# Mutations in a minibinder against a RelE/ParE family toxin

The target was a type II toxin-antitoxin system RelE/ParE family toxin from Bacteroidota.

Target sequence: MALKIIWNKRALNNFNKILDYLEHSFGEQTAKSFVVRSYNIIEQLSENPNLGSLELKAKNIRGILISKHNRLFYRLTEEEIILLNFFDIRQKPKKKKY

Starting minibinder sequence: DAMREARRLARRLADGSVTDEAEIERIARRLKRYAREMRRELEREPDPELSRFLRRLVMALDLYDEFGIPIFFFFISAQ

Structure prediction before any mutation:
């Protein structure tokens, strides 16, 4: 049974920031490709939520690479996958991941 | 206005309340009509917020048409 996908505000804001960056720096087709890749990974997670590596056991937070430079952090509940952040791994050391 | 109504429809798709494919297609057609209205508005008067929203809506509709993935509308609802 596929889990419901919930976008928290931070994940949604940062997803859109990544799109703005990609459109500006590399053009519309690069931004579209990122959306398609993100969708495919999120769909895989809805059916196989343990694909990402465990990041924080106590809160059931996992991370998975979306692309070379971006990692998705998410939390599992019994019914939902909560998308916490799209994190650019090139950011300054110790920006909060989730 | 067209942007407000498009945002309302995108939220319905994003929250998972619409699961019927025929209803999703009807909503996509309505969103295409709103996109045309927004384009006409921008031809008359520049509006950066409306322009950015329209660009994302068009991207979502193109991806839906190309890949048949109705869930891409959810990322425009946060704007």

All structures and binding effects described here were computed by a structure prediction model, and none was measured experimentally.

## Asp62Glu and Phe73Leu

Asp62, in binder helix 3, formed a salt bridge with target Lys32 near the like-charged target Glu28, while Phe73, in binder helix 4, had no stable target contact. Mutating them to Glu and Leu, respectively, gave a predicted gain, and this variant became the working design.

Glu62 kept both charged neighbors, and Leu73 met target Trp7 and Leu12 while its backbone hydrogen-bonded to target Asn16. Binder Arg52 lost its salt bridge to target Asp20. The added hydrophobic contact plausibly helped, although neither mutation was tested alone.

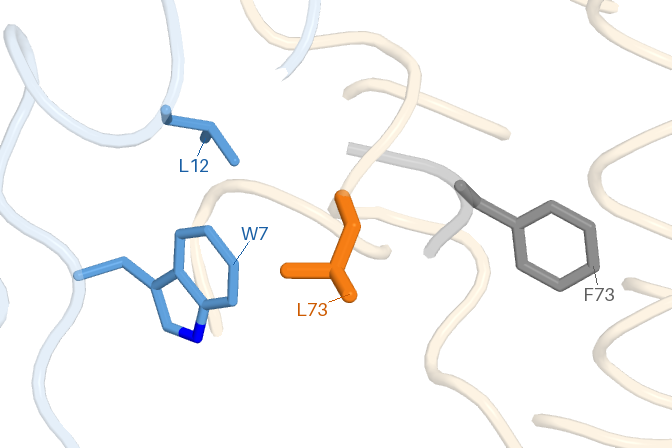
Phe73Leu near target Trp7 and Leu12, with the old binder overlaid on the new pose, the old side chain gray, the new one orange and target residues blue. Throughout, dashed lines are the polar contacts of just the one model drawn; the text goes by what most predictions agree on, which may be fewer bonds.

## Ile71His

Binder Ile71, a helix 4 residue without a persistent target partner, was replaced by histidine. Predicted binding was essentially unchanged, and the mutation was not kept.

In a shifted pose, His71 lay against target Ile5, Trp7, Tyr39 and Ile42. However, binder Ile69, Pro70 and Leu73 lost contact with target Val35, Tyr39 and Trp7, respectively, so gains and losses may have cancelled.

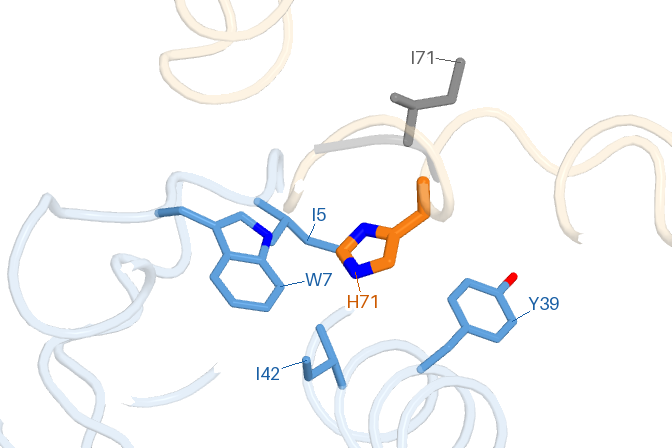
Ile71His with target Ile5, Trp7, Tyr39 and Ile42, the old binder overlaid on the new pose.

## Glu62Gln

This mutation neutralized binder Glu62, which paired with target Lys32 close to target Glu28. Predicted affinity stayed about level, and the working design retained glutamate.

Gln62 hydrogen-bonded to the same lysine. Relief from the nearby negative charge may have offset the lost salt bridge.

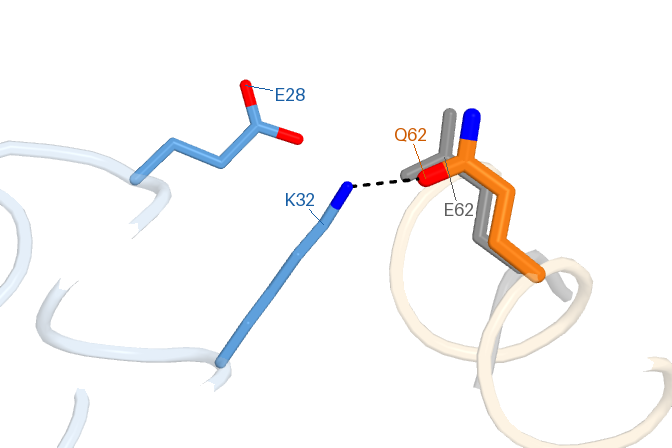
Glu62Gln beside target Glu28 and Lys32.

## Ile71His and Phe75Leu

Ile71His was next combined with Phe75Leu, at another helix 4 position lacking steady contact with the target. Predicted binding was reduced, and the pair was dropped.

The binder moved, bringing Leu75 against target Trp7 and Leu12, while His71 found no lasting partner. Binder Leu73 left target Trp7, and binder Ile69 and Pro70 also lost contacts. The new leucine may merely have displaced existing packing, without the compensation that histidine had supplied alone.

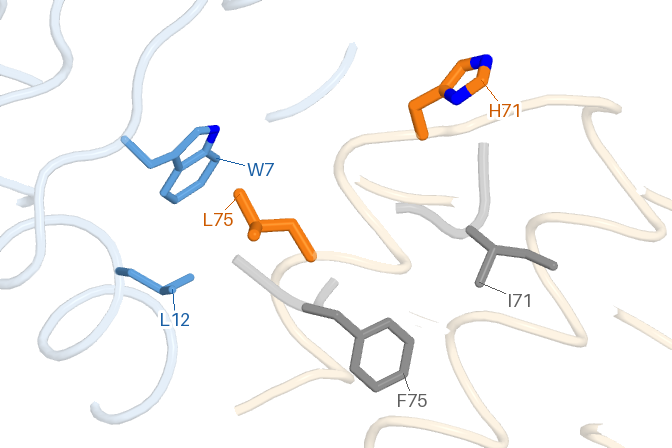
Phe75Leu and Ile71His with target Trp7 and Leu12, the old binder overlaid on the new pose.

## Ser51Ala and Pro70Gly

Binder Ser51, in helix 3, had no regular target contact, whereas Pro70, in helix 4, rested against target Tyr39. With alanine and glycine in their places, predicted affinity rose, and both mutations entered the working design.

Ala51 still had no partner, and Gly70 only grazed target Tyr39. The pose changed, however: binder Arg52 regained target Asp20, binder Glu66 paired with target Lys32, and binder Ile71 reached target Val36, although binder Ile69 lost its packing. Removing the rigid proline may have let helix 4 settle differently, and alanine may have stabilized helix 3, but their contributions were not separated.

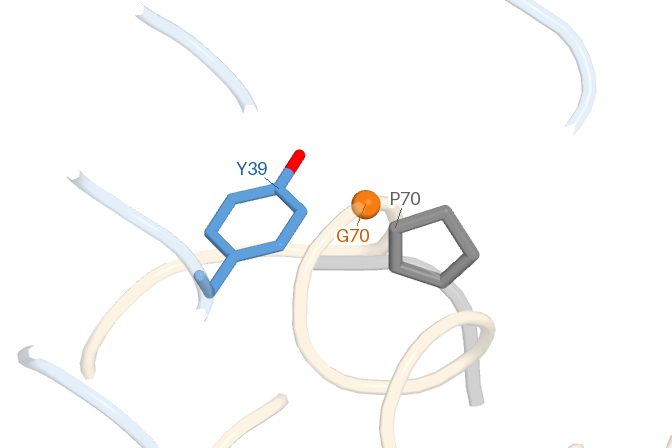
Pro70Gly beside target Tyr39, the old binder overlaid on the new pose.

## Gly70Ile and Ala78Leu

Two small residues in binder helix 4 were enlarged. Gly70 had skimmed target Tyr39, and Ala78 had nestled against target Trp7 and Phe15, with a backbone hydrogen bond to target Asn16. The result was a large predicted loss, and neither mutation was kept.

Ile70 made no stable contact, and Leu78 met target Leu12 instead. In the altered pose, binder Phe74 parted from target Ile5 and Trp7, suggesting that bulk at one or both sites unseated the helix.

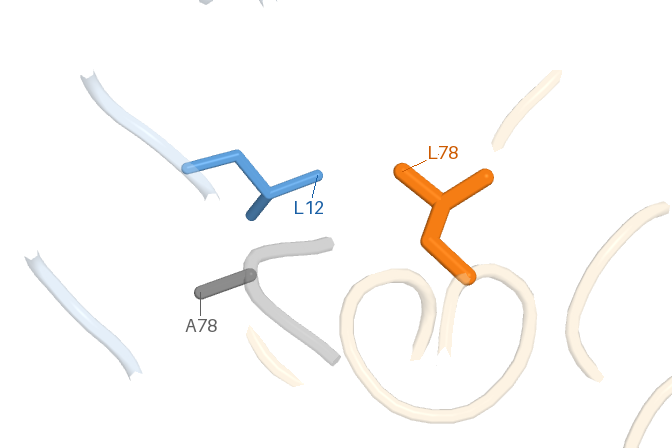
Ala78Leu beside target Leu12, the old binder overlaid on the new pose.

## Arg55Tyr and Phe74Leu

Binder Arg55, in helix 3, lay against target Glu28. Binder Phe74, in helix 4, occupied a largely hydrophobic pocket of target Ile5, Trp7, Phe15, Val35, Ser38, Tyr39 and Ile42. Substituting tyrosine and leucine was predicted to diminish binding sharply, and the variant was set aside.

Tyr55 touched target Glu23 and Glu28 in a shifted pose, but Leu74 retained only target Phe15. Leucine probably filled the pocket less well than the aromatic ring, although tyrosine may have shared in the loss.

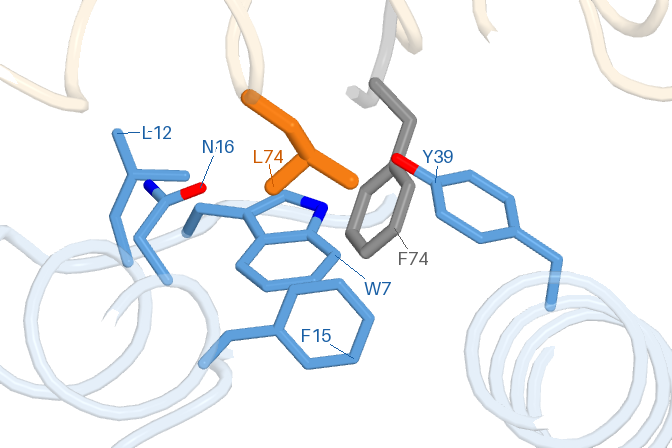
Phe74Leu with target Trp7, Leu12, Phe15, Asn16 and Tyr39, the old binder overlaid on the new pose.

## Glu62Lys and Ile71Trp

This variant reversed the charge of binder Glu62, a partner of target Lys32, and enlarged binder Ile71, which contacted target Val35, Val36 and Tyr39. Predicted affinity fell steeply, leaving the working design as it was.

Lys62 bridged to target Glu28 instead, and Trp71 kept target Val35 and Tyr39 but lost Val36. Binder Phe74 lost target Ile5, and binder Ser77 its hydrogen bond to target Trp7. Crowding by tryptophan, a positive charge near target Lys32, or both could have been responsible.

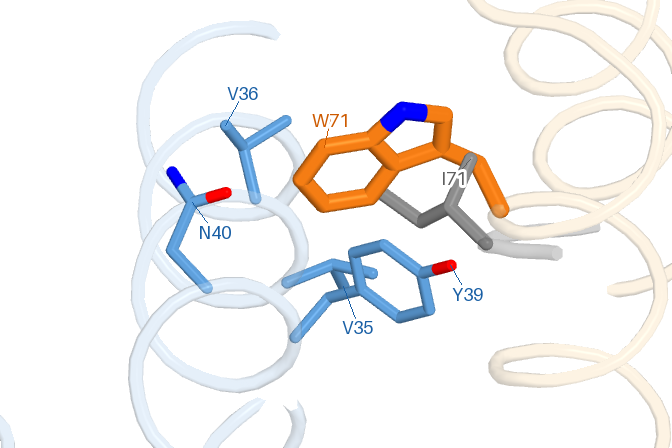
Ile71Trp with target Val35, Val36, Tyr39 and Asn40.

## Arg55Asn and Glu66Trp

In binder helix 3, asparagine replaced Arg55, which touched target Glu28, and tryptophan replaced Glu66, which formed a salt bridge with target Lys32. Predicted binding was greatly reduced, and both mutations were discarded.

The model could not place the binder reliably, so no new contacts could be assigned. Removing two charged side chains from a charged part of the interface was a possible cause.

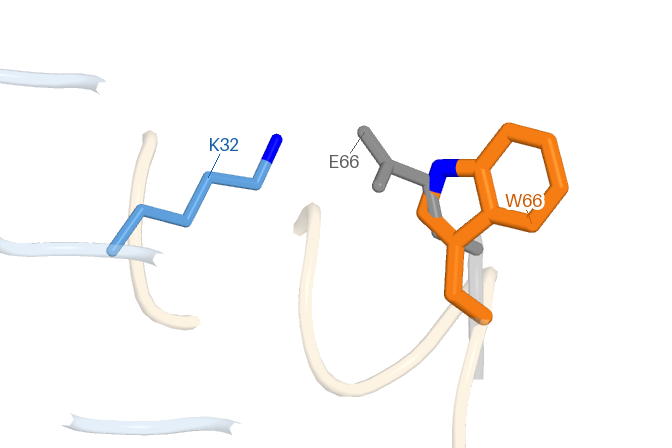
Glu66Trp near target Lys32, the variant overlaid on the earlier design's pose.

## Phe67Val and Phe74Lys

Binder Phe67, in helix 3 against target Val36, became valine, and the pocket-filling binder Phe74 became lysine. Predicted affinity decreased markedly, and the variant was not adopted.

Val67 still reached target Val36 and added Tyr39, whereas Lys74 touched only target Trp7 and Leu12. The cost of burying a charge in a hydrophobic pocket seemed the likelier explanation, though it was not isolated.

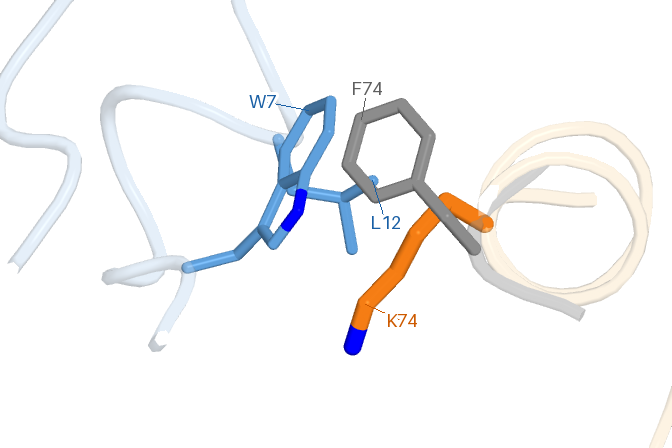
Phe74Lys with target Trp7 and Leu12, the old binder overlaid on the new pose.

## Phe67Tyr

A hydroxyl was added to binder Phe67, the ring adjoining target Val36. There was no appreciable change in predicted binding, and phenylalanine stayed.

Tyr67 made the same contact, suggesting that the hydroxyl was accommodated but contributed little.

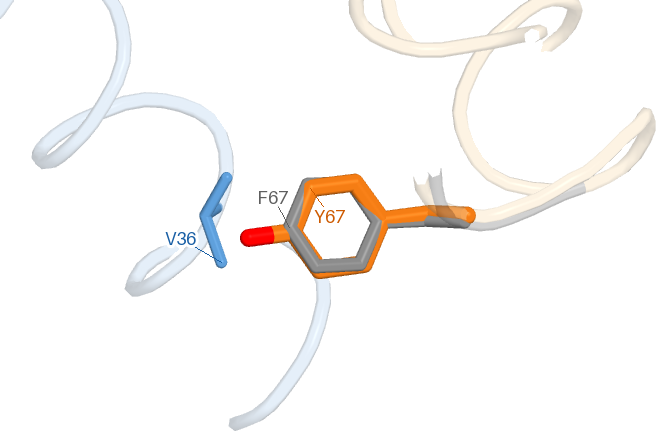
Phe67Tyr beside target Val36.

## Arg52His and Arg56Glu

Both of these arginines in binder helix 3 formed salt bridges with target Asp20. Arg56 also paired with target Glu23, hydrogen-bonded to target Asn16 and lay along target Leu19. Changing them to histidine and glutamate brought a large predicted loss, so the arginines were retained.

No dependable binding pose emerged. The mutations presumably removed attraction to the target's acidic patch, with Glu56 adding repulsion.

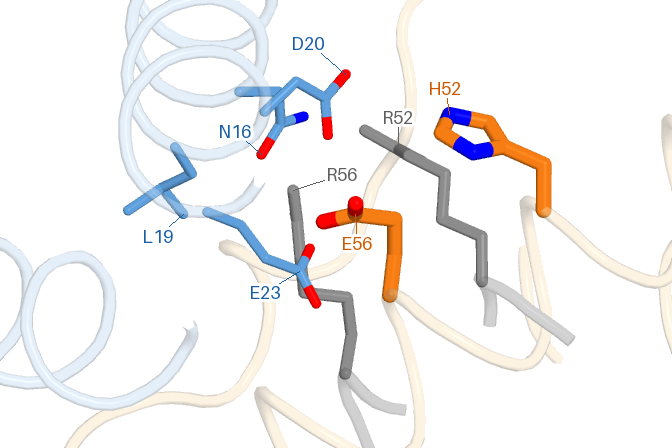
Arg56Glu and Arg52His with target Asn16, Leu19, Asp20 and Glu23.

## Glu62Phe and Phe74Leu

Phenylalanine replaced binder Glu62, the partner of target Lys32, while leucine again replaced binder Phe74 in the hydrophobic pocket. Predicted affinity fell far below that of the working design, which was retained.

The binder's placement was too uncertain to define contacts. Both variants containing Leu74 fared poorly, consistent with a need for the ring, but each carried a second mutation.

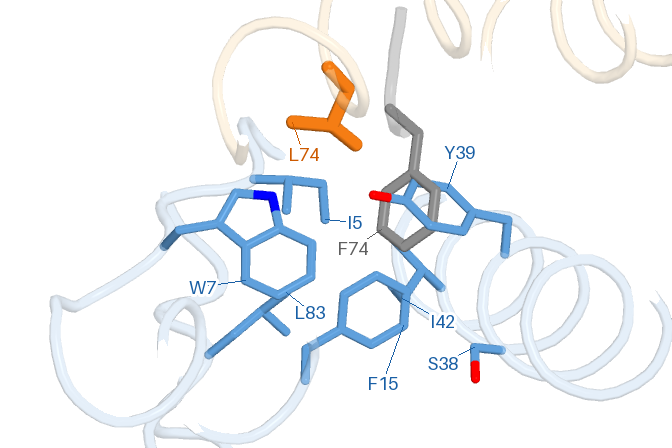
Phe74Leu with target Ile5, Trp7, Phe15, Ser38, Tyr39, Ile42 and Leu83.

## Gly70Phe and Ala78Phe

Phenylalanine was introduced at binder Gly70, which brushed target Tyr39, and at binder Ala78, which sat against target Trp7 and Phe15. The pair was predicted to diminish binding severely and was not carried forward.

Phe70 and Phe78 made only glancing contact with target Tyr39 and Asn16, respectively. The pose shifted, and binder Phe74 again lost target Ile5 and Trp7. As with Gly70Ile and Ala78Leu, larger side chains apparently kept helix 4 from seating closely.

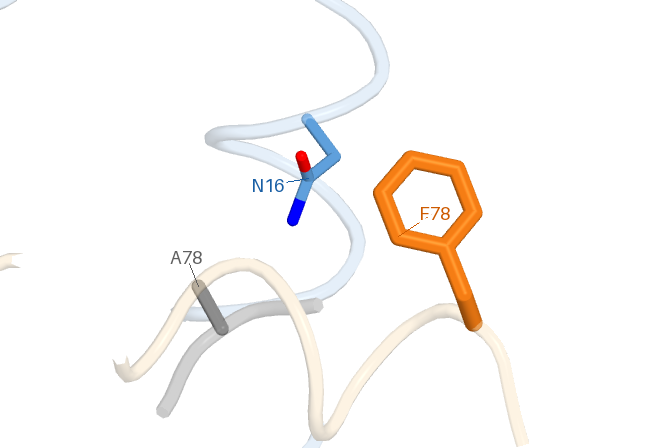
Ala78Phe near target Asn16, the old binder overlaid on the new pose.

## Leu63Lys

Binder Leu63, in helix 3 against target Lys32 and Val35, was mutated to lysine. This change alone greatly reduced predicted binding, and leucine was kept.

The model gave no trustworthy arrangement of the complex. Lysine probably disrupted nonpolar packing while bringing a positive charge next to target Lys32.

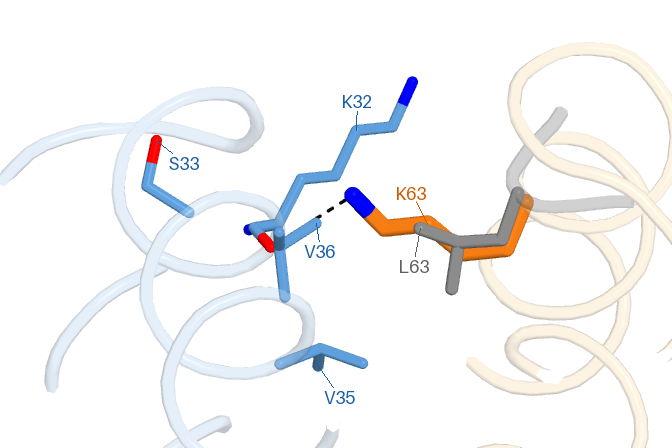
Leu63Lys with target Lys32, Ser33, Val35 and Val36.

## Glu41Gln

Glu41, in binder helix 2, had no sustained contact with the target and was replaced by its neutral amide counterpart. Predicted affinity increased greatly, and the variant became the working design.

Gln41 also stayed clear of the target. Binder Arg56 gained a hydrogen bond to the backbone of target Asn16, and binder Phe74 lost contact with target Ser38. These small changes did not explain so large a gain, and an indirect effect of charge remained conjecture.

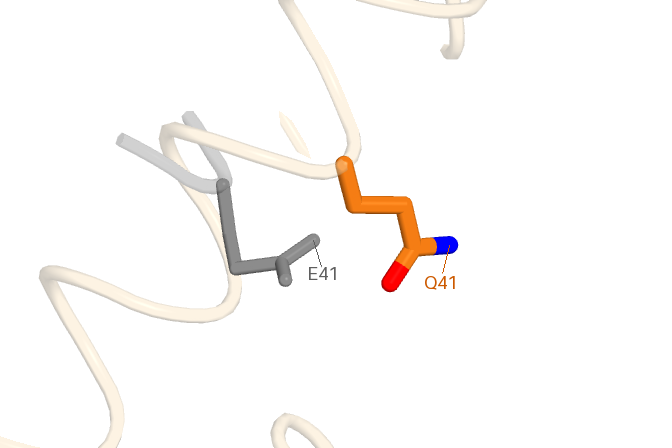
Glu41Gln, with no target residue near enough to be drawn.

## The final design and what the predictions favored

The best design carried Glu41Gln, Ser51Ala, Asp62Glu, Pro70Gly and Phe73Leu. Its predicted binding was greatly improved over the start, and its interface was modelled with confidence.

Final sequence: DAMREARRLARRLADGSVTDEAEIERIARRLKRYAREMRRQLEREPDPELARFLRRLVMALELYDEFGIGIFLFFISAQ

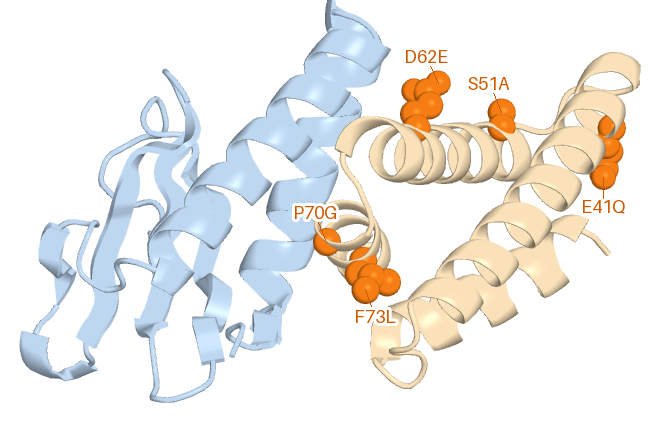
The final complex, with the target pale blue, the binder pale orange and side chains that differ from the start as orange spheres.

Along binder helix 3, the predictions favored complementary charges around a nonpolar center. Binder Arg52, Arg55 and Arg56 faced the acidic patch of target Asp20 and Glu23, while binder Glu62 and Glu66 paired with target Lys32. Binder Met59, Leu63 and Phe67 covered target Ala31, Lys32, Val35 and Val36. Glutamine at binder position 62 and tyrosine at 67 were tolerated.

Along binder helix 4, they favored a close hydrophobic fit. Binder Phe74 filled the pocket of target Ile5, Trp7, Phe15, Val35, Tyr39 and Ile42, flanked by binder Ile71 and Phe75. Binder Ser77 and Gln79 hydrogen-bonded to target Trp7 and Asn16, respectively. Small residues were preferred at binder positions 70 and 78 and, away from the interface, glutamine over glutamate at 41.

The clearest change to avoid was lysine at binder position 63. On the less direct evidence of paired mutations, the predictions also disfavored replacing binder Phe74, adding bulk at 70, 71 or 78, and stripping or reversing the charges that matched helix 3 to the target.